# Designing a nanobody against a Dyadobacter haem-NO-binding protein

Target, a haem-NO-binding protein from Dyadobacter (possibly one domain of it): MIIPLQINDTQIFMEKNLFGQDYAPESVSDQLLLQLNGIEFSDSFIEILRRTEQRANTFRRFYQEEHLEEIQLLTFLRDILQEISHLLEICPGSITYDFDDIWLQKNKAILLAILLDCLLAEIPKGNGFGKEPQIKIQCRFQYGKLEFLYGIVGDTDPLFKNLSPHCNSLIETVVRMLNGKSSFHAEENFCFELSFKNA

Starting nanobody, numbered sequentially like the target: QVQLQESGGGLVQAGGSLRLSCAVSGIKVEFYFMYWYRQAPGKQRELVAIIVPNGGTDYADSAKGRFTISRDNTKNTVYLQMDNLKPEDTAVYYCNAGFGYDEYWGQGTQVTVSS

In silico complex, binder last:
Amino acid sequence: MIIPLQINDTQIFMEKNLFGQDYAPESVSDQLLLQLNGIEFSDSFIEILRRTEQRANTFRRFYQEEHLEEIQLLTFLRDILQEISHLLEICPGSITYDFDDIWLQKNKAILLAILLDCLLAEIPKGNGFGKEPQIKIQCRFQYGKLEFLYGIVGDTDPLFKNLSPHCNSLIETVVRMLNGKSSFHAEENFCFELSFKNA
Amino acid sequence: QVQLQESGGGLVQAGGSLRLSCAVSGIKVEFYFMYWYRQAPGKQRELVAIIVPNGGTDYADSAKGRFTISRDNTKNTVYLQMDNLKPEDTAVYYCNAGFGYDEYWGQGTQVTVSS
Repeated sequence: MIIPLQINDTQIFMEKNLFGQDYAPESVSDQLLLQLNGIEFSDSFIEILRRTEQRANTFRRFYQEEHLEEIQLLTFLRDILQEISHLLEICPGSITYDFDDIWLQKNKAILLAILLDCLLAEIPKGNGFGKEPQIKIQCRFQYGKLEFLYGIVGDTDPLFKNLSPHCNSLIETVVRMLNGKSSFHAEENFCFELSFKNA
Repeated sequence: QVQLQESGGGLVQAGGSLRLSCAVSGIKVEFYFMYWYRQAPGKQRELVAIIVPNGGTDYADSAKGRFTISRDNTKNTVYLQMDNLKPEDTAVYYCNAGFGYDEYWGQGTQVTVSS
């Protein structure tokens, strides 16, 4: 079954300050949570969301001034996934990275990491009754556009046929905030694709 | 606080049926991987059945064709229908909920199958 995820417009939810004026939250994690209003998330997920943003801020401080708002994507994602894979009990050797040398805007890198965390959380502990999953994460950068692919390849449990409603809602919101386009396939292998502009 | 409460266990003759229930509070079962495990005396705990958030199910080889896991999101309850029970199905059956970094266990319910 193919579930198309299309988001044509970017929406920003507004809050009120002490003087009743509208403003948008500056933290990308707070903006995401605001747009997901009405969806219940565990305290653990909210903590990981905020920790991911904290890492991005700390990680950026070690870079040259000309990269103030950008992060080297592979380095950042590898750092985040080292913790996430241990917490999700995913064997480190089961994840393969195939990346161009990409510098991505900080907030977009944070959103991508959060989306990836949600995709990984869809894997049951011990992969249910299936064999250890083989996970491929690929990023290509062409013509100012990042093309992201997440796939589970090989003989995997048919439980990976669909995403949960919780994950679908989060992915739709992230794709909308990125002003991107996405597609999802699960016929032979689970495959999620996402593209968006860095600028 | 999350609670998982199993019920429906008991003594049954071989060839009989039982339906186990796992009533859940504090989380919504539709957002979690829901598992049934069992542990016979002197043996390691083994996975018997799983239902995932999207509704997919799978079973251990020893349970296929005889056991059915199901979920009622309105009652926030997970079931294990066990048919054609055999003495080797005798065990304590545990309900487990997991998703991402969260995991919760019930206290278990005894199933005893007599010959």

All structures and binding effects described here are predicted by computation, and none has been measured.

## Around the target's Lys125 and Phe129

The first variant, D58N/E103D, is more likely to bind than the starting nanobody, by the model. In the binder's CDR2, Asp58 lies near the target's Asp157, a like charge. Neutral Asn58 removes that pairing, still rests on the target's Phe129 and hydrogen-bonds to the Gly128 backbone. In CDR3, Glu103 only grazes the target's Lys125, whereas the shorter Asp103 forms a salt bridge with it. The binder's Asn96 also gains a hydrogen bond to this lysine. Either replacement could account for the gain, and the pair becomes the parent sequence for what follows.

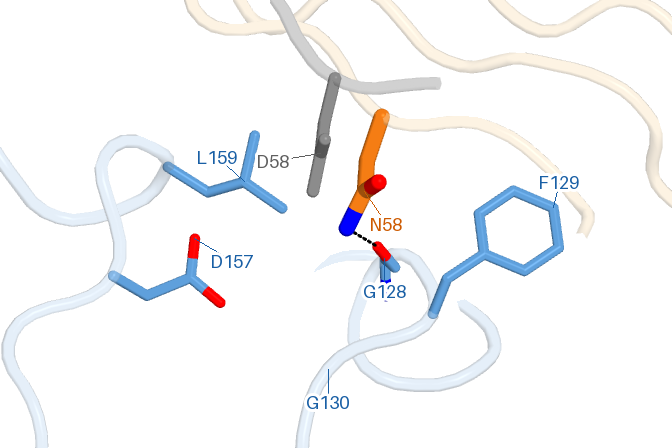
D58N, with the old side chain in gray, the new one in orange and target residues, including Gly128, Phe129, Asp157 and Leu159, in blue. In every panel, a dashed line is a polar contact in that particular model; the text counts only contacts that most of the models share.

Y59I/Y101S leaves predicted affinity about the same. Binder position 59 hardly meets the target's Phe129 with either side chain. Tyr101 in CDR3, however, lies against the target's helical Ile48, Leu87 and Leu88 and hydrogen-bonds to Asp117, while Ser101 merely brushes Leu87. New contacts elsewhere, including a salt bridge from the binder's Lys28 to the target's Glu40, may offset the loss. Neither replacement is kept.

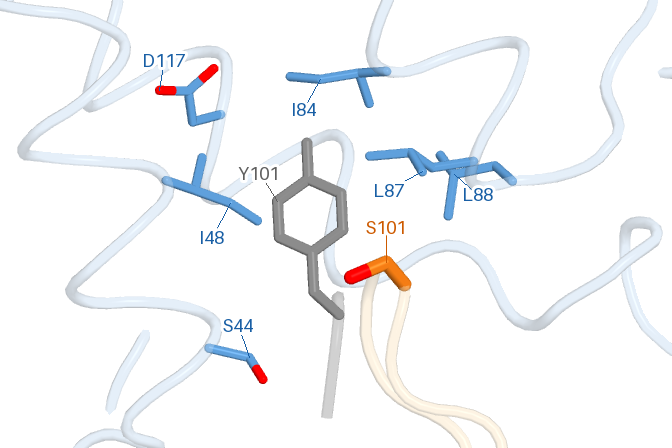
Y101S beside the target's Ile48, Leu87, Leu88 and Asp117.

With I50P, the modelled interface deteriorates. Ile50 in CDR2 covers Pro124, Gly128 and Phe129 of a target loop, but proline reaches only Phe129. The lost nonpolar contact is a likely cause, and proline may also strain the binder's strand. Ile50 stays.

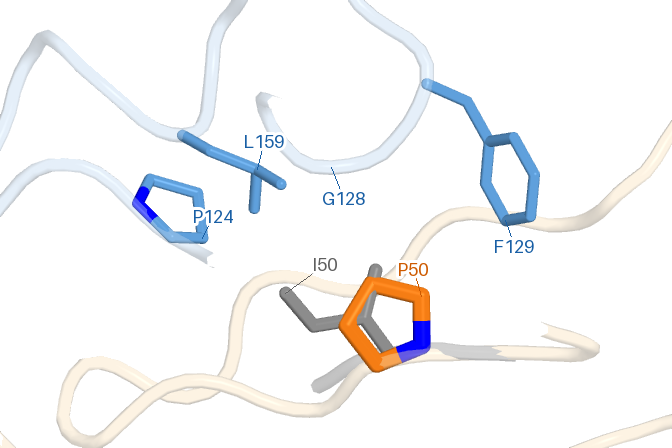
I50P with the target's Pro124, Gly128, Phe129 and Leu159.

Y35W is predicted to be severely damaging. The binder's Tyr35, in CDR1, lies against the target's Lys125 and hydrogen-bonds to its backbone. Tryptophan sits against Pro124 and Gly128 instead, and the bond from the binder's Asn96 to Lys125 also disappears. The larger ring, lacking a hydroxyl, seems unable to preserve this polar arrangement, and it is rejected.

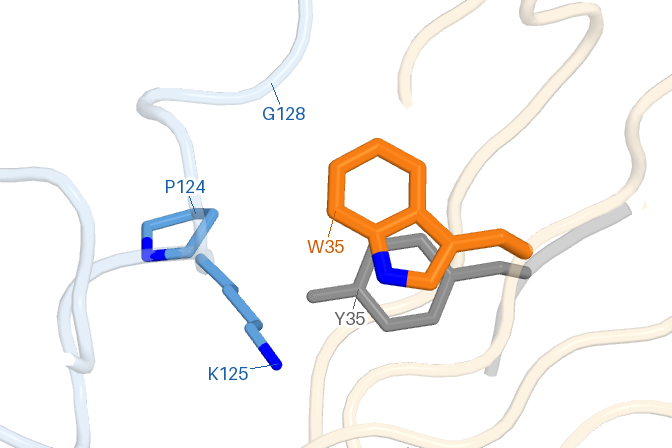
Y35W near the target's Pro124, Lys125 and Gly128.

For V52L/D103F, predicted affinity is far lower. In the parent sequence, Val52 in CDR2 touches the target's Leu159 and Asp103 pairs with Lys125. The variant cannot be placed reliably on the target, so its contacts are unknown. Phenylalanine cannot make the salt bridge and leucine might crowd Leu159, but their effects cannot be separated. Both are dropped.

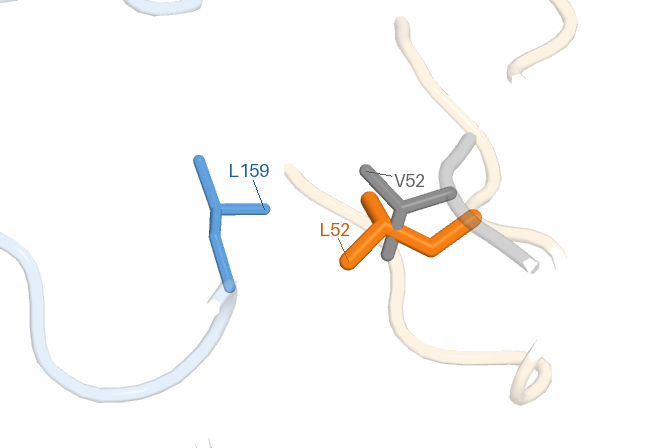
V52L next to the target's Leu159.

## CDR1 and CDR3 at the interface

V29I is predicted to be tolerated, with no real gain. Neither side chain makes lasting contact with the target from this CDR1 position, which probably explains why an extra methylene matters little despite some shifted contacts elsewhere. The parent sequence keeps Val29.

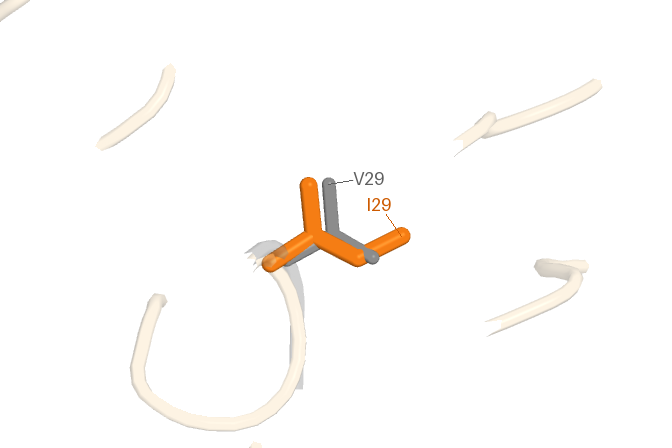
V29I, with the old binder laid onto the new pose and no target residue close enough to draw.

Y35L makes the nanobody less likely to bind, by the model. Shorter and wholly nonpolar, leucine loses Tyr35's hydrogen bond and packing at the target's Lys125 and finds no stable substitute. As with tryptophan, the binder's Asn96 also lets go of the lysine, suggesting that Tyr35 helps position it. Tyrosine is retained.

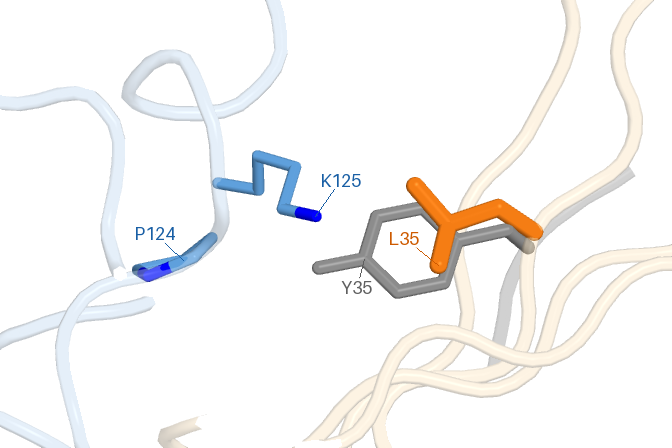
Y35L beside the target's Pro124 and Lys125.

Y101M/D103R sends predicted affinity far lower, and no dependable complex emerges. Methionine cannot reproduce the hydrogen bond from the binder's Tyr101 to the target's Asp117, and arginine puts a positive charge where Asp103 pairs with the target's Lys125. Since serine at 101 is tolerated in another pair, charge reversal is the stronger suspect, though it is not tested alone. The variant is set aside.

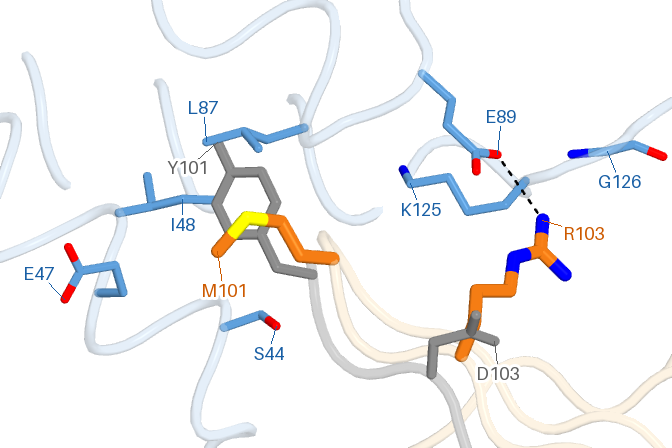
Y101M/D103R with target residues including Ile48, Leu87 and Lys125.

Y35R/G100V is predicted to be damaging. The binder's Arg35 preserves the hydrogen bond to the target's Lys125 backbone, but Tyr35's packing and the Asn96 bond are lost. In CDR3, Gly100 scarcely touches the target's Leu88 and Ala121, while valine presses on Ser44 and Ile48. A positive charge near the lysine could be responsible, as could a loop stiffened by losing glycine. Neither replacement is carried forward.

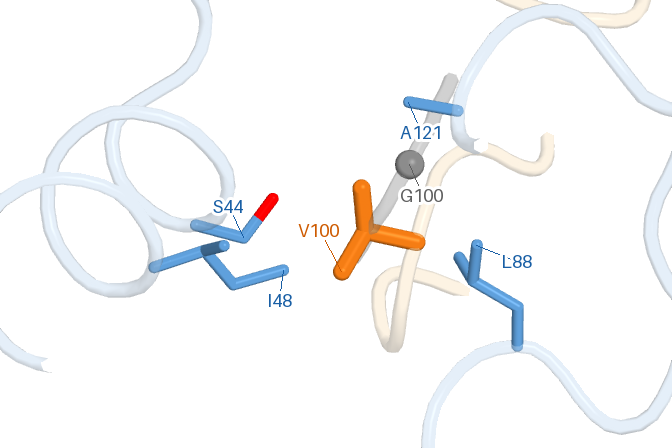
G100V among the target's Ser44, Ile48, Leu88 and Ala121.

## The target's Glu122, His166 and Leu159

With Y59G/F99Y, the modelled interface improves. Binder position 59 remains at the fringe of the target's Phe129. In CDR3, Phe99 rests on the target's Ala121; Tyr99 keeps that contact and also lies against the helical Glu122 and His166, hydrogen-bonding to both. An added hydroxyl suits these polar neighbours and plausibly explains the gain, although Gly59 and a newly formed salt bridge from the binder's Lys28 to the target's Glu40 may contribute. This pair joins the parent sequence.

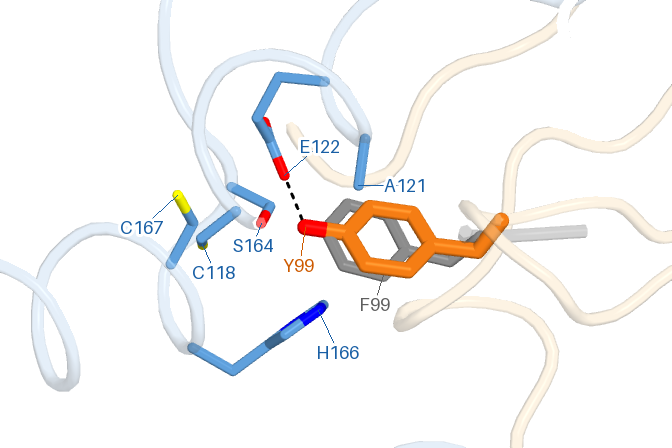
F99Y with the target's Ala121, Glu122 and His166.

G59Y/Y99T is much less likely to bind, by the model. The binder's restored Tyr59 still only skims the target's Phe129. Thr99 gives up all of tyrosine's contacts with the target's Ala121, Glu122 and His166, and just grazes Ser42. The binder's Tyr101 also shifts its hydrogen bond from the side chain of the target's Asp117 to its backbone. Threonine has a hydroxyl but probably lacks the reach to use it here, although the pair does not isolate that effect. Gly59 and Tyr99 remain.

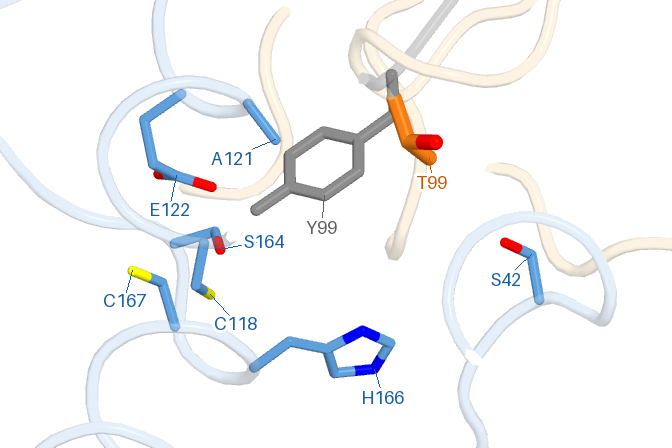
Y99T with the target's Ser42, Ala121, Glu122 and His166.

V52A is predicted to be advantageous. Both valine and alanine touch the target's Leu159 from CDR2, so the contacts do not explain the gain. A smaller side chain may let the loop settle more comfortably, which would also fit the poor prediction for the pair containing Leu52. Ala52 enters the parent sequence.

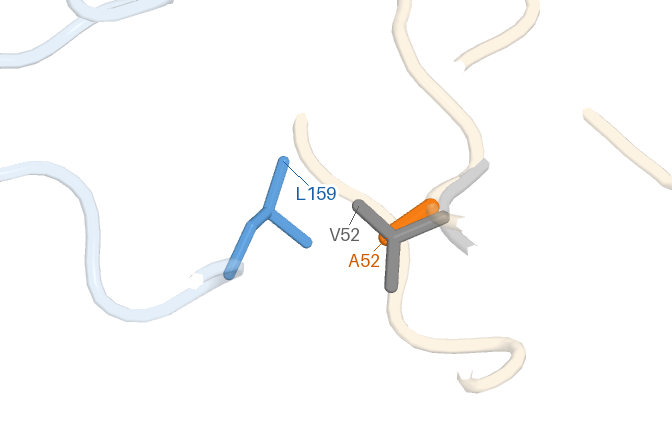
V52A against the target's Leu159.

After G59S, predicted affinity is essentially unchanged. Serine, like glycine, makes only glancing contact with the target's Phe129, suggesting that the interface asks little of this binder position. Gly59 is kept.

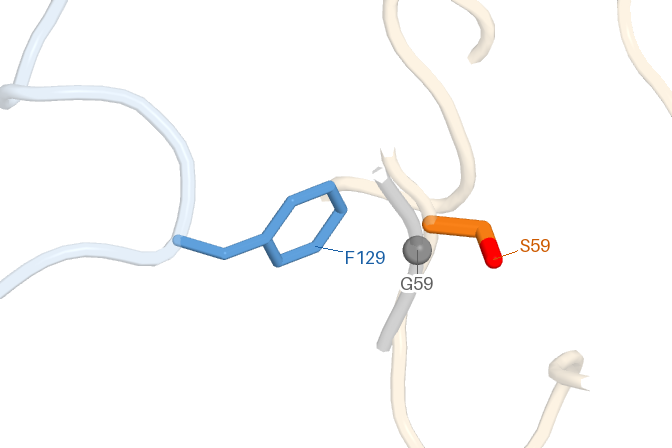
G59S near the target's Phe129.

## The helical surface around the target's Ile48 and Asp117

With P53Y/Y101F, the modelled interface deteriorates sharply. In the parent sequence, Tyr101 now contacts the target's Ile48, Glu83, Ile84, Leu87 and Asp117. Phenylalanine keeps much of the nonpolar packing but loses the hydrogen bond to Asp117. In CDR2, Tyr53 touches the target's Ser164 as proline does, but the binder's neighbouring Asn54 loses its bond to the target's Asn162 backbone. Proline may be holding CDR2 in shape, or a ring at 101 may need its hydroxyl when next to a carboxylate. Both replacements are discarded.

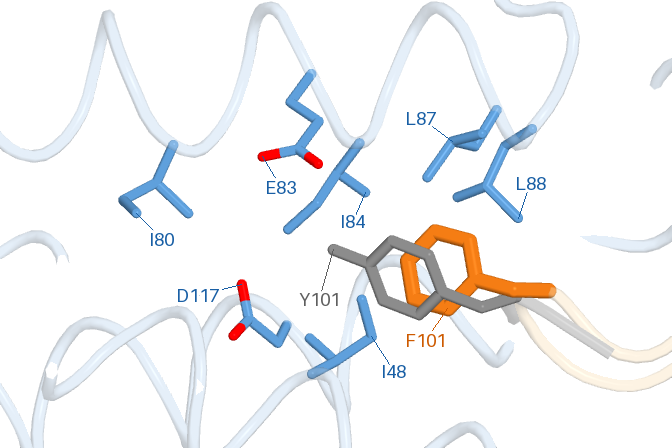
Y101F with the target's Ile48, Glu83, Ile84, Leu87 and Asp117.

Y101V is predicted to be tolerated, ending about level with the parent sequence. The binder's valine retains only the contact with the target's Leu87, losing the remaining packing and the Asp117 hydrogen bond. The contacts do not explain why this costs so little. Together with the serine variant, it shows that an extensively engaged side chain can be dispensable in the model. With nothing gained, Tyr101 stays.

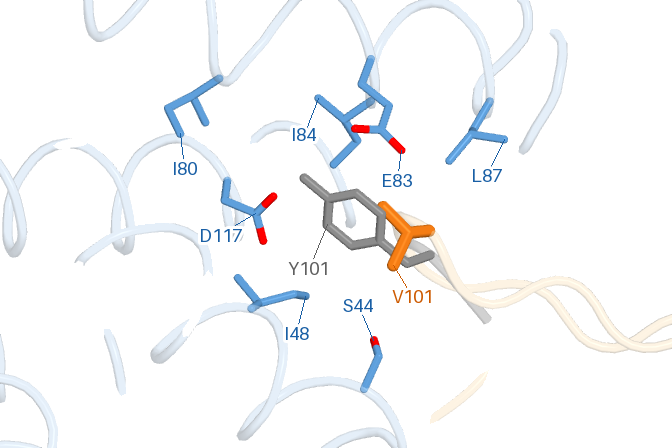
Y101V with the target's Ile48, Ile84, Leu87 and Asp117.

Y32S/Y101F is predicted to be highly damaging, and the model finds no trustworthy placement for it. Tyr32 in CDR1 only brushes the target's Ser42, but it might support the binder's own loops. Phe101 again lacks the hydroxyl that bonds to the target's Asp117, yet valine does without that bond, so its loss alone is an insufficient explanation. Neither replacement is isolated, and neither is kept.

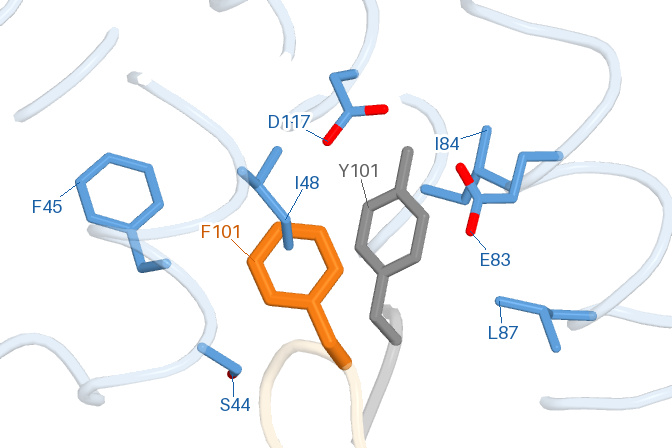
Y101F, with the variant laid onto the earlier design's pose, near the target's Ile48, Ile84, Leu87 and Asp117.

## What this target wants from a binder

The best design carries V52A/D58N/Y59G/F99Y/E103D. Its complex is confidently modelled, and its predicted affinity is far higher than that of the starting nanobody.

Its sequence is: QVQLQESGGGLVQAGGSLRLSCAVSGIKVEFYFMYWYRQAPGKQRELVAIIAPNGGTNGADSAKGRFTISRDNTKNTVYLQMDNLKPEDTAVYYCNAGYGYDDYWGQGTQVTVSS

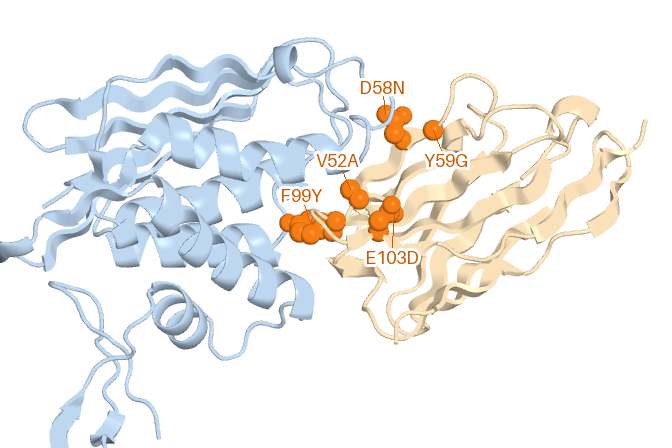
The whole final complex, with the target in pale blue, the binder in pale orange and side chains that differ from the start as orange spheres.

The predictions favor holding the target's Lys125 with the binder's Tyr35, Asn96 and negatively charged Asp103, and meeting the target's Glu122 and His166 with Tyr99, whose ring gives its hydroxyl reach. Along the target's Phe129 and Leu159, they favor nonpolar Ile50, small Ala52 and neutral Asn58, which in the best design hydrogen-bonds to the target's Asp157. Binder positions 29 and 59 appear permissive, and 101 accepts valine despite tyrosine's broad contacts.

The predictions argue against tryptophan or leucine at binder position 35 and proline at 50. They also call for caution with Arg35, Leu52, Thr99, Phe101, and phenylalanine or arginine at 103, although each of these fares poorly only in company with another replacement.